Client: The target is the DUF3168 domain-containing protein from Azospirillum doebereinerae: MRLEAFQDRLHDAGLGTAGIDLFTYAMPSSAIEGVMLRATQTPTPINHEMPGYFPAGSFQLVVRAPDPDSGFTKVQACTVALDIRSETVGGYHVHHCRPRHLPLVSPQADGAGLEFAVTFDVNFSLD

The starting nanobody, numbered sequentially along its chain, is: QVQLQESGGGLVQAGGSLRLSCAASGNSYLLGLMGWYRQAPGKEREFVAAITINGLTIYADSVKGRFTISRDNAKNTVYLQMNSLKPEDTAVYYCASGFGKYWGQGTQVTVSS

The predicted pose of the binder on its target:
Amino acid sequence: MRLEAFQDRLHDAGLGTAGIDLFTYAMPSSAIEGVMLRATQTPTPINHEMPGYFPAGSFQLVVRAPDPDSGFTKVQACTVALDIRSETVGGYHVHHCRPRHLPLVSPQADGAGLEFAVTFDVNFSLD
Amino acid sequence: QVQLQESGGGLVQAGGSLRLSCAASGNSYLLGLMGWYRQAPGKEREFVAAITINGLTIYADSVKGRFTISRDNAKNTVYLQMNSLKPEDTAVYYCASGFGKYWGQGTQVTVSS
């Protein structure tokens, strides 16, 4: 699944600008603030009996923010923007896209801010 | 760089209504997510509501069903309609943008019993 289609959804909500503070797959280590969509380590299974149907896709939202108020607000806004039911997103028919859990919160490596992570479950078909 | 100016605060009796406004100016990409926080005396500042540029809304649980956030993108203005006000809603209300980087001066809301 190509994550660029979901990045466009965040951009259209005004939650970031690609190449400045909105990234896909990788975020620069120098970025202390930003939003990223990345792949999980859980591969999406192929069901050869139902080609083009993927009920168990996933990706991760990562938000870096300087303080809890901005971080929780941003991660909530991104989560609402990515909560999808029965829509076409890029080349995919997304049956649902839902957060799996509440945000995981950890300090950034230099201690200057926080990092928020949310995994999304995606049930999708090729369009 | 963003400038935010709140208005519409005041004194109201419990059960009453107020509408807050936040006029914004500055770089348009910093106005994508706008919202409201509040701080009562002796308490930590808390999130109230936020709205994205395309109209997606987020509310704190304590205000859901009573408060409505909206925006007019042509005027760069965000509104908070506050209904069924309670004494617990008494606070200074702050407009915020740039994902919490920019704050207004605040407007006092006082709800009398």
């Amino acid at each position: 699944m190509r994550l660029e289609a979901f990045q466009d959804r965040l951009h259209d909500a005004g939650l970031g600008t690609a190449g400045i503070d909105l990234f896909t797959y990788a975020m620069p280590s120098s970025a202390i603030e930003g939003v990223m969509l990345r792949a999980t380590q859980t591969p999406t299974p192929i069901n050869h009996e139902m080609p083009g149907y993927f009920p168990a896709g996933s990706f991760q939202l990562v938000v870096r923010a300087p303080d809890p108020d901005s971080g929780f607000t941003k991660v909530q806004a991104c989560t609402v923007a990515l909560d999808i039911r029965s829509e076409t997103v890029g080349g995919y028919h997304v049956h649902h896209c839902r957060p799996r859990h509440l945000p995981l919160v950890s300090p950034q490596a230099d201690g200057a801010g926080l990092e928020f992570a949310v995994t999304f479950d995606v049930n999708f078909s090729l369009d | 760089q963003v400038q935010l100016q709140e208005s519409g605060g005041g004194l109201v009796q419990a059960g009453g209504s107020l509408r807050l406004s936040c006029a914004a100016s500055g770089n348009s990409y910093l106005l994508g997510l706008m919202g409201w926080y509040r701080q009562a005396p002796g308490k930590e500042r808390e999130f109230v509501a936020a709205i994205t540029i395309n109209g997606l809304t987020i509310y704190a649980d304590s205000v859901k069903g009573r408060f409505t956030i909206s925006r007019d993108n042509a005027k760069n203005t965000v509104y908070l309609q506050m209904n069924s006000l309670k004494p617990e809603d008494t606070a200074v209300y702050y407009c915020a943008s740039g994902f919490g980087k920019y704050w207004g001066q605040g407007t006092q809301v006082t709800v009398s019993s």

Consultant: Every structure and binding effect here is computed rather than measured.

Client: Suppose the first candidate carries I58M and K101Y. Would it become a poorer binder?

Consultant: Yes, a much poorer one in the prediction. The binder's I58, in CDR2, lies against target helix residues Q76 and A77, and its K101, in CDR3, forms a salt bridge with target E33. Tyrosine lacks that charge, but no reliable pose emerges to show which change matters.

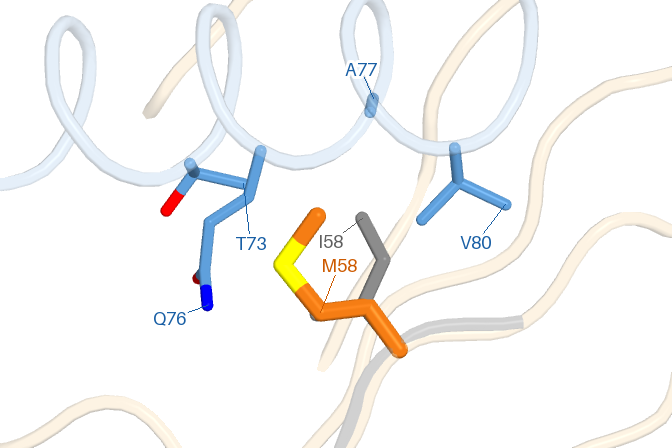
I58M overlaid on the earlier pose near T73, Q76, A77 and V80, with the old side chain gray, the new one orange and the target's residues blue. Each close-up shows one of several predicted models, with close polar atoms joined by dashes; some don't hold up in repeat predictions, and the text doesn't count them.

Client: Is the candidate with Y29F and T52G an upgrade or a downgrade?

Consultant: A large predicted downgrade. Y29 in CDR1 only grazes target T17, while T52 in CDR2 rests on target A13. Glycine may leave a gap there, though the candidate's placement is uncertain.

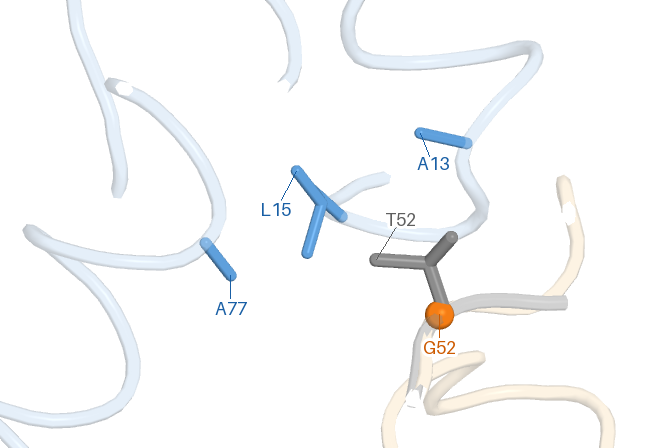
T52G overlaid on the earlier pose near target A13, L15 and A77.

Client: Do T52D and T57V improve on the working design?

Consultant: No, they are a long step backward in the model, with no dependable pose. Neighboring binder residue T57 has no consistent target contact, so I suspect the charge that D52 would bring beside nonpolar target A13.

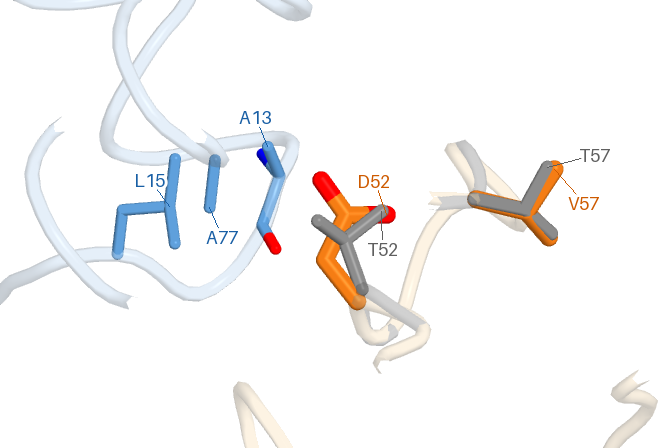
T52D and T57V overlaid on the earlier pose near target A13, L15 and A77.

Client: Does a candidate with N54A and F99W gain or lose affinity?

Consultant: It loses much of its predicted affinity. N54 in CDR2 touches target A13, and F99 in CDR3 leans on target K74. One side chain shrinks and the other grows, and without a trustworthy pose I cannot separate their effects.

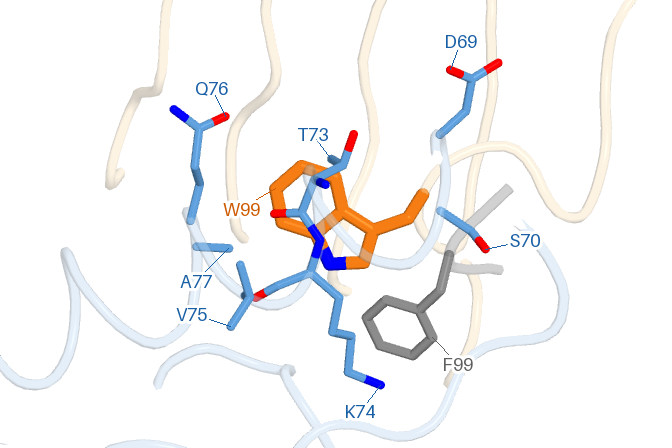
F99W overlaid on the earlier pose near target S70, T73 and K74.

Client: Suppose T52M and Y59S were present. Would binding suffer?

Consultant: No, it is predicted to improve, and this becomes the working design. Where threonine reaches only target A13, methionine also reaches L15, A77 and V80, plausibly filling a hydrophobic patch. The binder's I58 picks up V80 too. S59 in CDR2 brushes target Q76 where tyrosine has no lasting contact, so it may contribute.

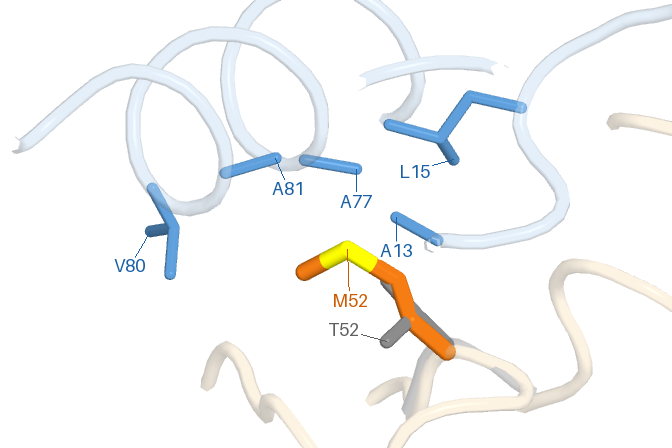
T52M beside target A13, L15, A77 and V80.

Client: Are I53W and I58L an upgrade or a downgrade?

Consultant: A steep computed downgrade, with no settled pose. I53 in CDR2 contacts target A13 and G14 and shares a backbone hydrogen bond with A13. Tryptophan might disturb that pairing, or leucine's different branching might fit the target helix poorly.

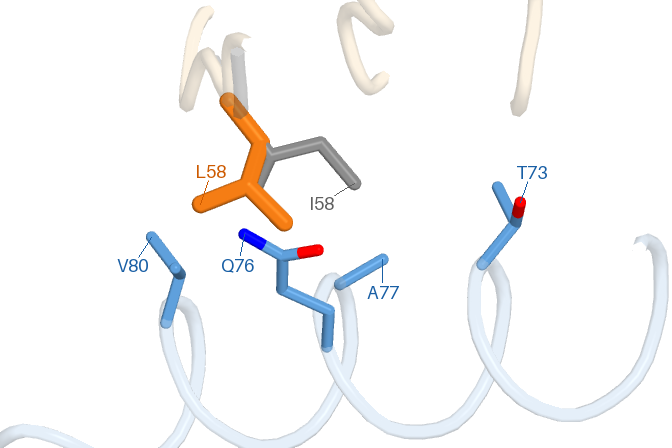
I58L overlaid on the earlier pose near target T73, Q76, A77 and V80.

Client: Is the candidate with G32T and N54G an improvement?

Consultant: No, it falls far behind in the prediction and cannot be placed reliably. G32 in CDR1 skims target A13 and G14, perhaps leaving little room for threonine. Glycine at 54 also removes a side chain next to A13.

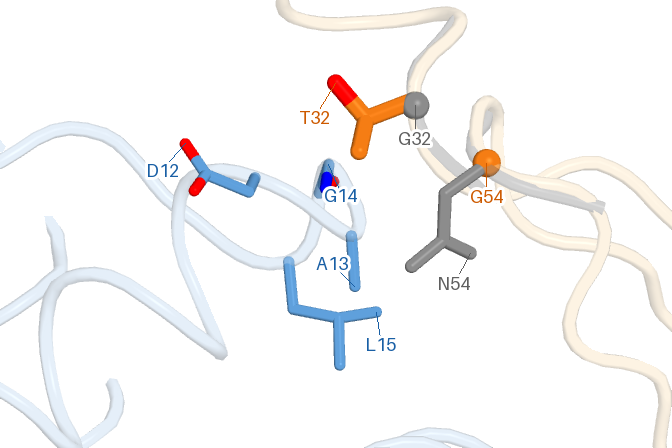
G32T and N54G overlaid on the earlier pose near target D12, A13 and G14.

Client: Do Y29W and I53D gain or lose affinity?

Consultant: They lose heavily in computed affinity. Tryptophan enlarges a residue that scarcely meets target T17, and aspartate puts charge where isoleucine covers target A13 and G14. The latter seems costlier, but no firm pose supports that.

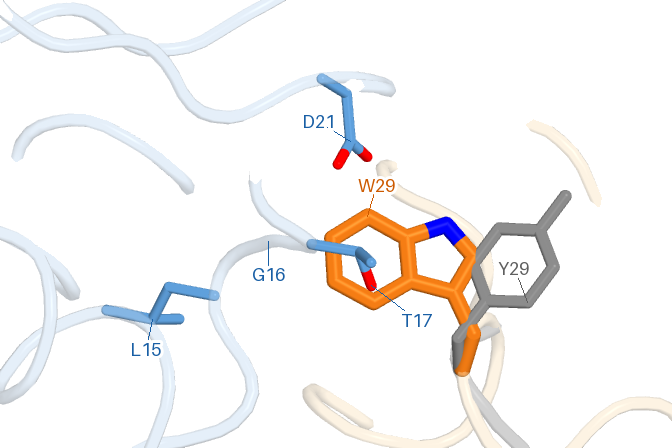
Y29W overlaid on the earlier pose near target L15, T17 and D21.

Client: Suppose we have N54R and I58V. Is that a poorer binder?

Consultant: Yes, far poorer as modelled, and its placement is unresolved. Arginine may crowd target A13, while valine, one carbon smaller than isoleucine, may cover target Q76, A77 and V80 less fully.

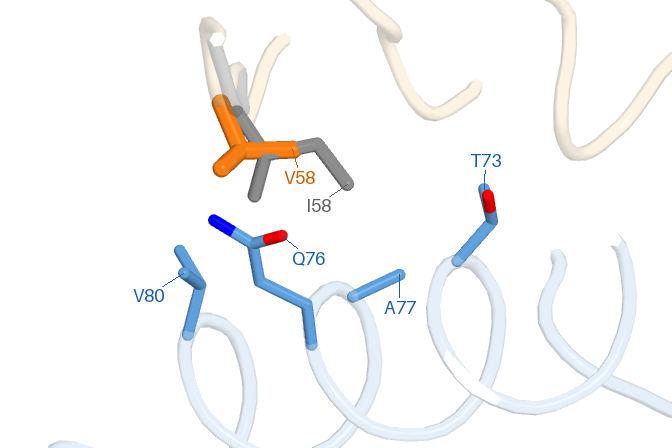
I58V overlaid on the earlier pose near target Q76, A77 and V80.

Client: Is I58Q alone an upgrade or a downgrade?

Consultant: A major predicted downgrade, and this single change suffices to lose a credible pose. A polar amide presumably suits target A77 and V80 poorly. Since the methionine, leucine and valine candidates also fare badly, shape may matter too, although each carries a second change.

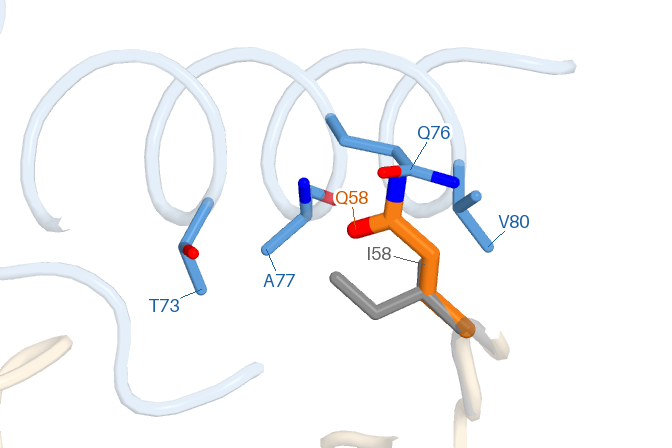
I58Q overlaid on the earlier pose near target Q76, A77 and V80.

Client: Do Y29R and K101Q improve on the working design?

Consultant: Yes, they are a predicted improvement, and both carry forward. R29 lies against target T17 and I20, probably using its long flexible stem, where tyrosine only grazes T17. Q101 trades the salt bridge with target E33 for a hydrogen bond. The added packing is the likelier benefit, but it is not isolated.

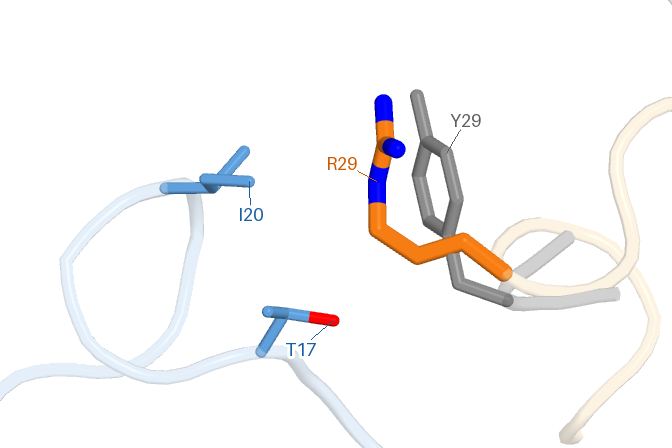
Y29R beside target T17 and I20.

Client: Does the candidate with R29G and L56D gain or lose affinity?

Consultant: It loses a great deal of predicted affinity and has no convincing pose. Glycine removes the side chain covering target T17 and I20. L56 in CDR2 sits on target V80 and A81, a nonpolar surface where aspartate seems ill suited.

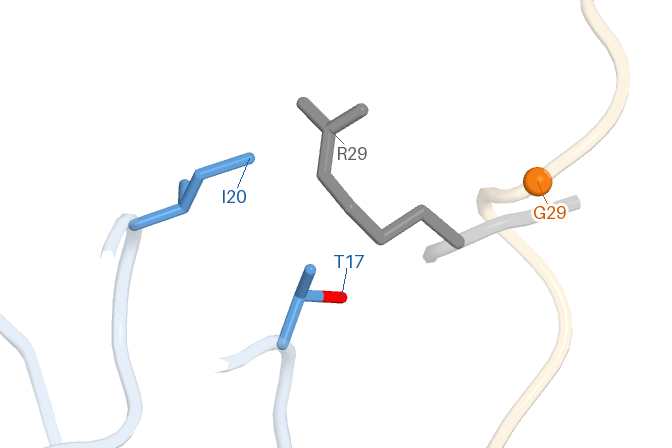
R29G overlaid on the earlier pose near target T17 and I20.

Client: Suppose G32R and M52T were present. Would binding weaken?

Consultant: Yes, sharply, according to the model. R32 contacts target G14 and hydrogen bonds to T17. T52 keeps target L15 and bonds to the A13 backbone, but gives up A77 and V80. The binder's N54 gains a bond to the target D12 backbone, yet its I53 loses the backbone bond with A13, L33 leaves target L15, and F47 leaves target T73. The new hydrogen bonds apparently cannot repay those losses.

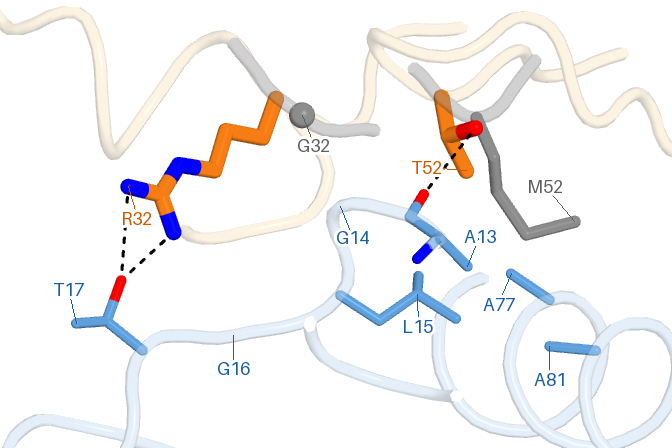
M52T and G32R beside target A13, G14, L15, T17 and A77.

Client: Are I58N and Q101N an upgrade or a downgrade?

Consultant: A severe predicted downgrade, with the pose in doubt. N58 again brings an amide to target A77 and V80, and the shorter N101 may fall short of target E33.

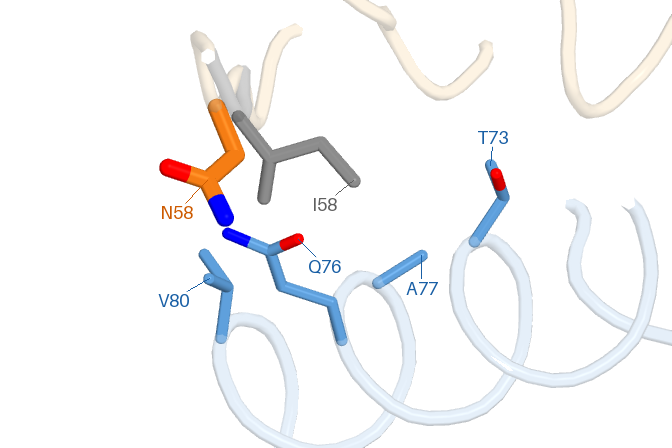
I58N overlaid on the earlier pose near target Q76, A77 and V80.

Client: Is G100N an improvement?

Consultant: Yes, a computed improvement, and it joins the working design. This CDR3 position goes from brushing target S70 to resting against it, and the binder's F99 gains target A65, P66 and S70. Asparagine earns the credit, perhaps by settling the loop against the target.

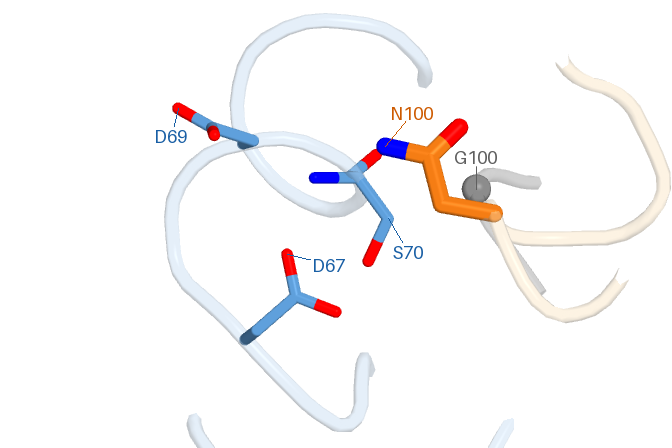
G100N beside target D67, D69 and S70.

Client: Do F99W and Q101K gain or lose affinity?

Consultant: They gain predicted affinity, and both are kept. W99 retains target E33, G34, A65 and K74, swaps P66 and S70 for strand residues V35 and V63, and hydrogen bonds to D21, which phenylalanine's ring cannot do. K101 restores the salt bridge with target E33. Either could help, and the earlier setback with F99W may reflect N54A or the different surrounding sequence.

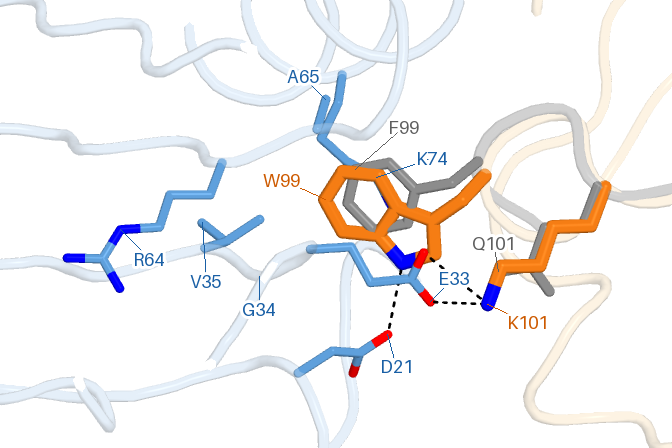
F99W and Q101K beside target D21, E33, V35, A65 and K74.

Client: Suppose G32Q and N54H were added. Would it bind more poorly?

Consultant: Yes, much more poorly in the prediction. Both add bulk beside target A13, so crowding is plausible, though no clear pose shows it.

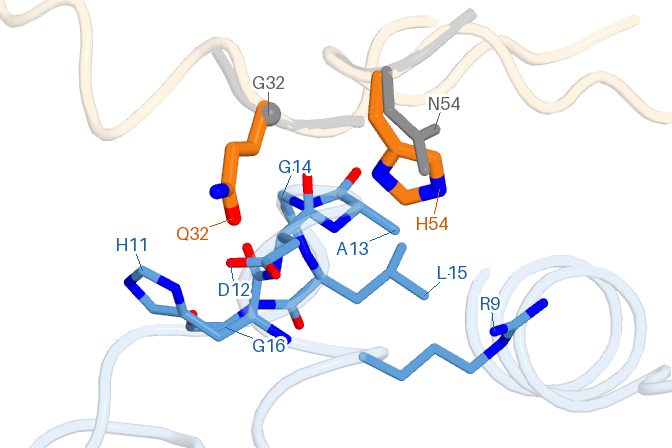
G32Q and N54H overlaid on the earlier pose near target D12, A13 and G14.

Client: Which design is best overall?

Consultant: The one with Y29R, T52M, Y59S, F99W and G100N, predicted to bind far better than the start, with a confidently modelled interface: QVQLQESGGGLVQAGGSLRLSCAASGNSRLLGLMGWYRQAPGKEREFVAAIMINGLTISADSVKGRFTISRDNAKNTVYLQMNSLKPEDTAVYYCASGWNKYWGQGTQVTVSS

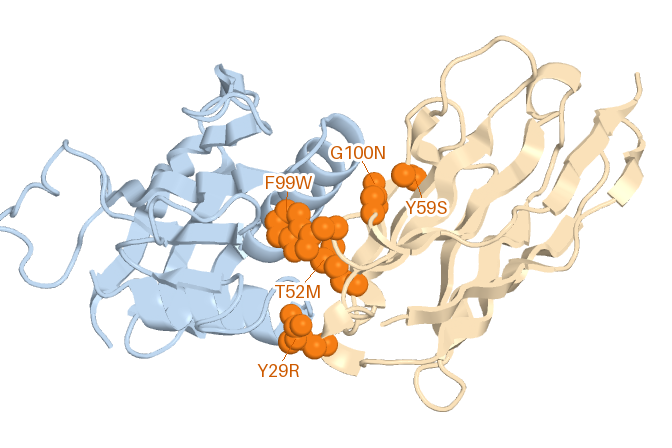
The final complex, with the target pale blue, the binder pale orange and side chains differing from the start as orange spheres.

Client: What does this target want from a binder?

Consultant: The predictions favor hydrophobic cover over target A13, L15, A77, V80 and A81, supplied by binder L33, M52, L56 and especially I58, with I53 pairing its backbone with A13. They favor long R29 over target T17 and I20, W99 reaching the target strands and D21, N100 against target S70, and K101 or Q101 facing target E33. The framework contributes too: Y37 hydrogen bonds to target T73 and the D69 backbone, and R45 forms a salt bridge with D69.

They argue against polar or charged residues at binder positions 52, 53, 56 and 58, and against replacing G32 or N54, although only position 58 has a single change behind that warning.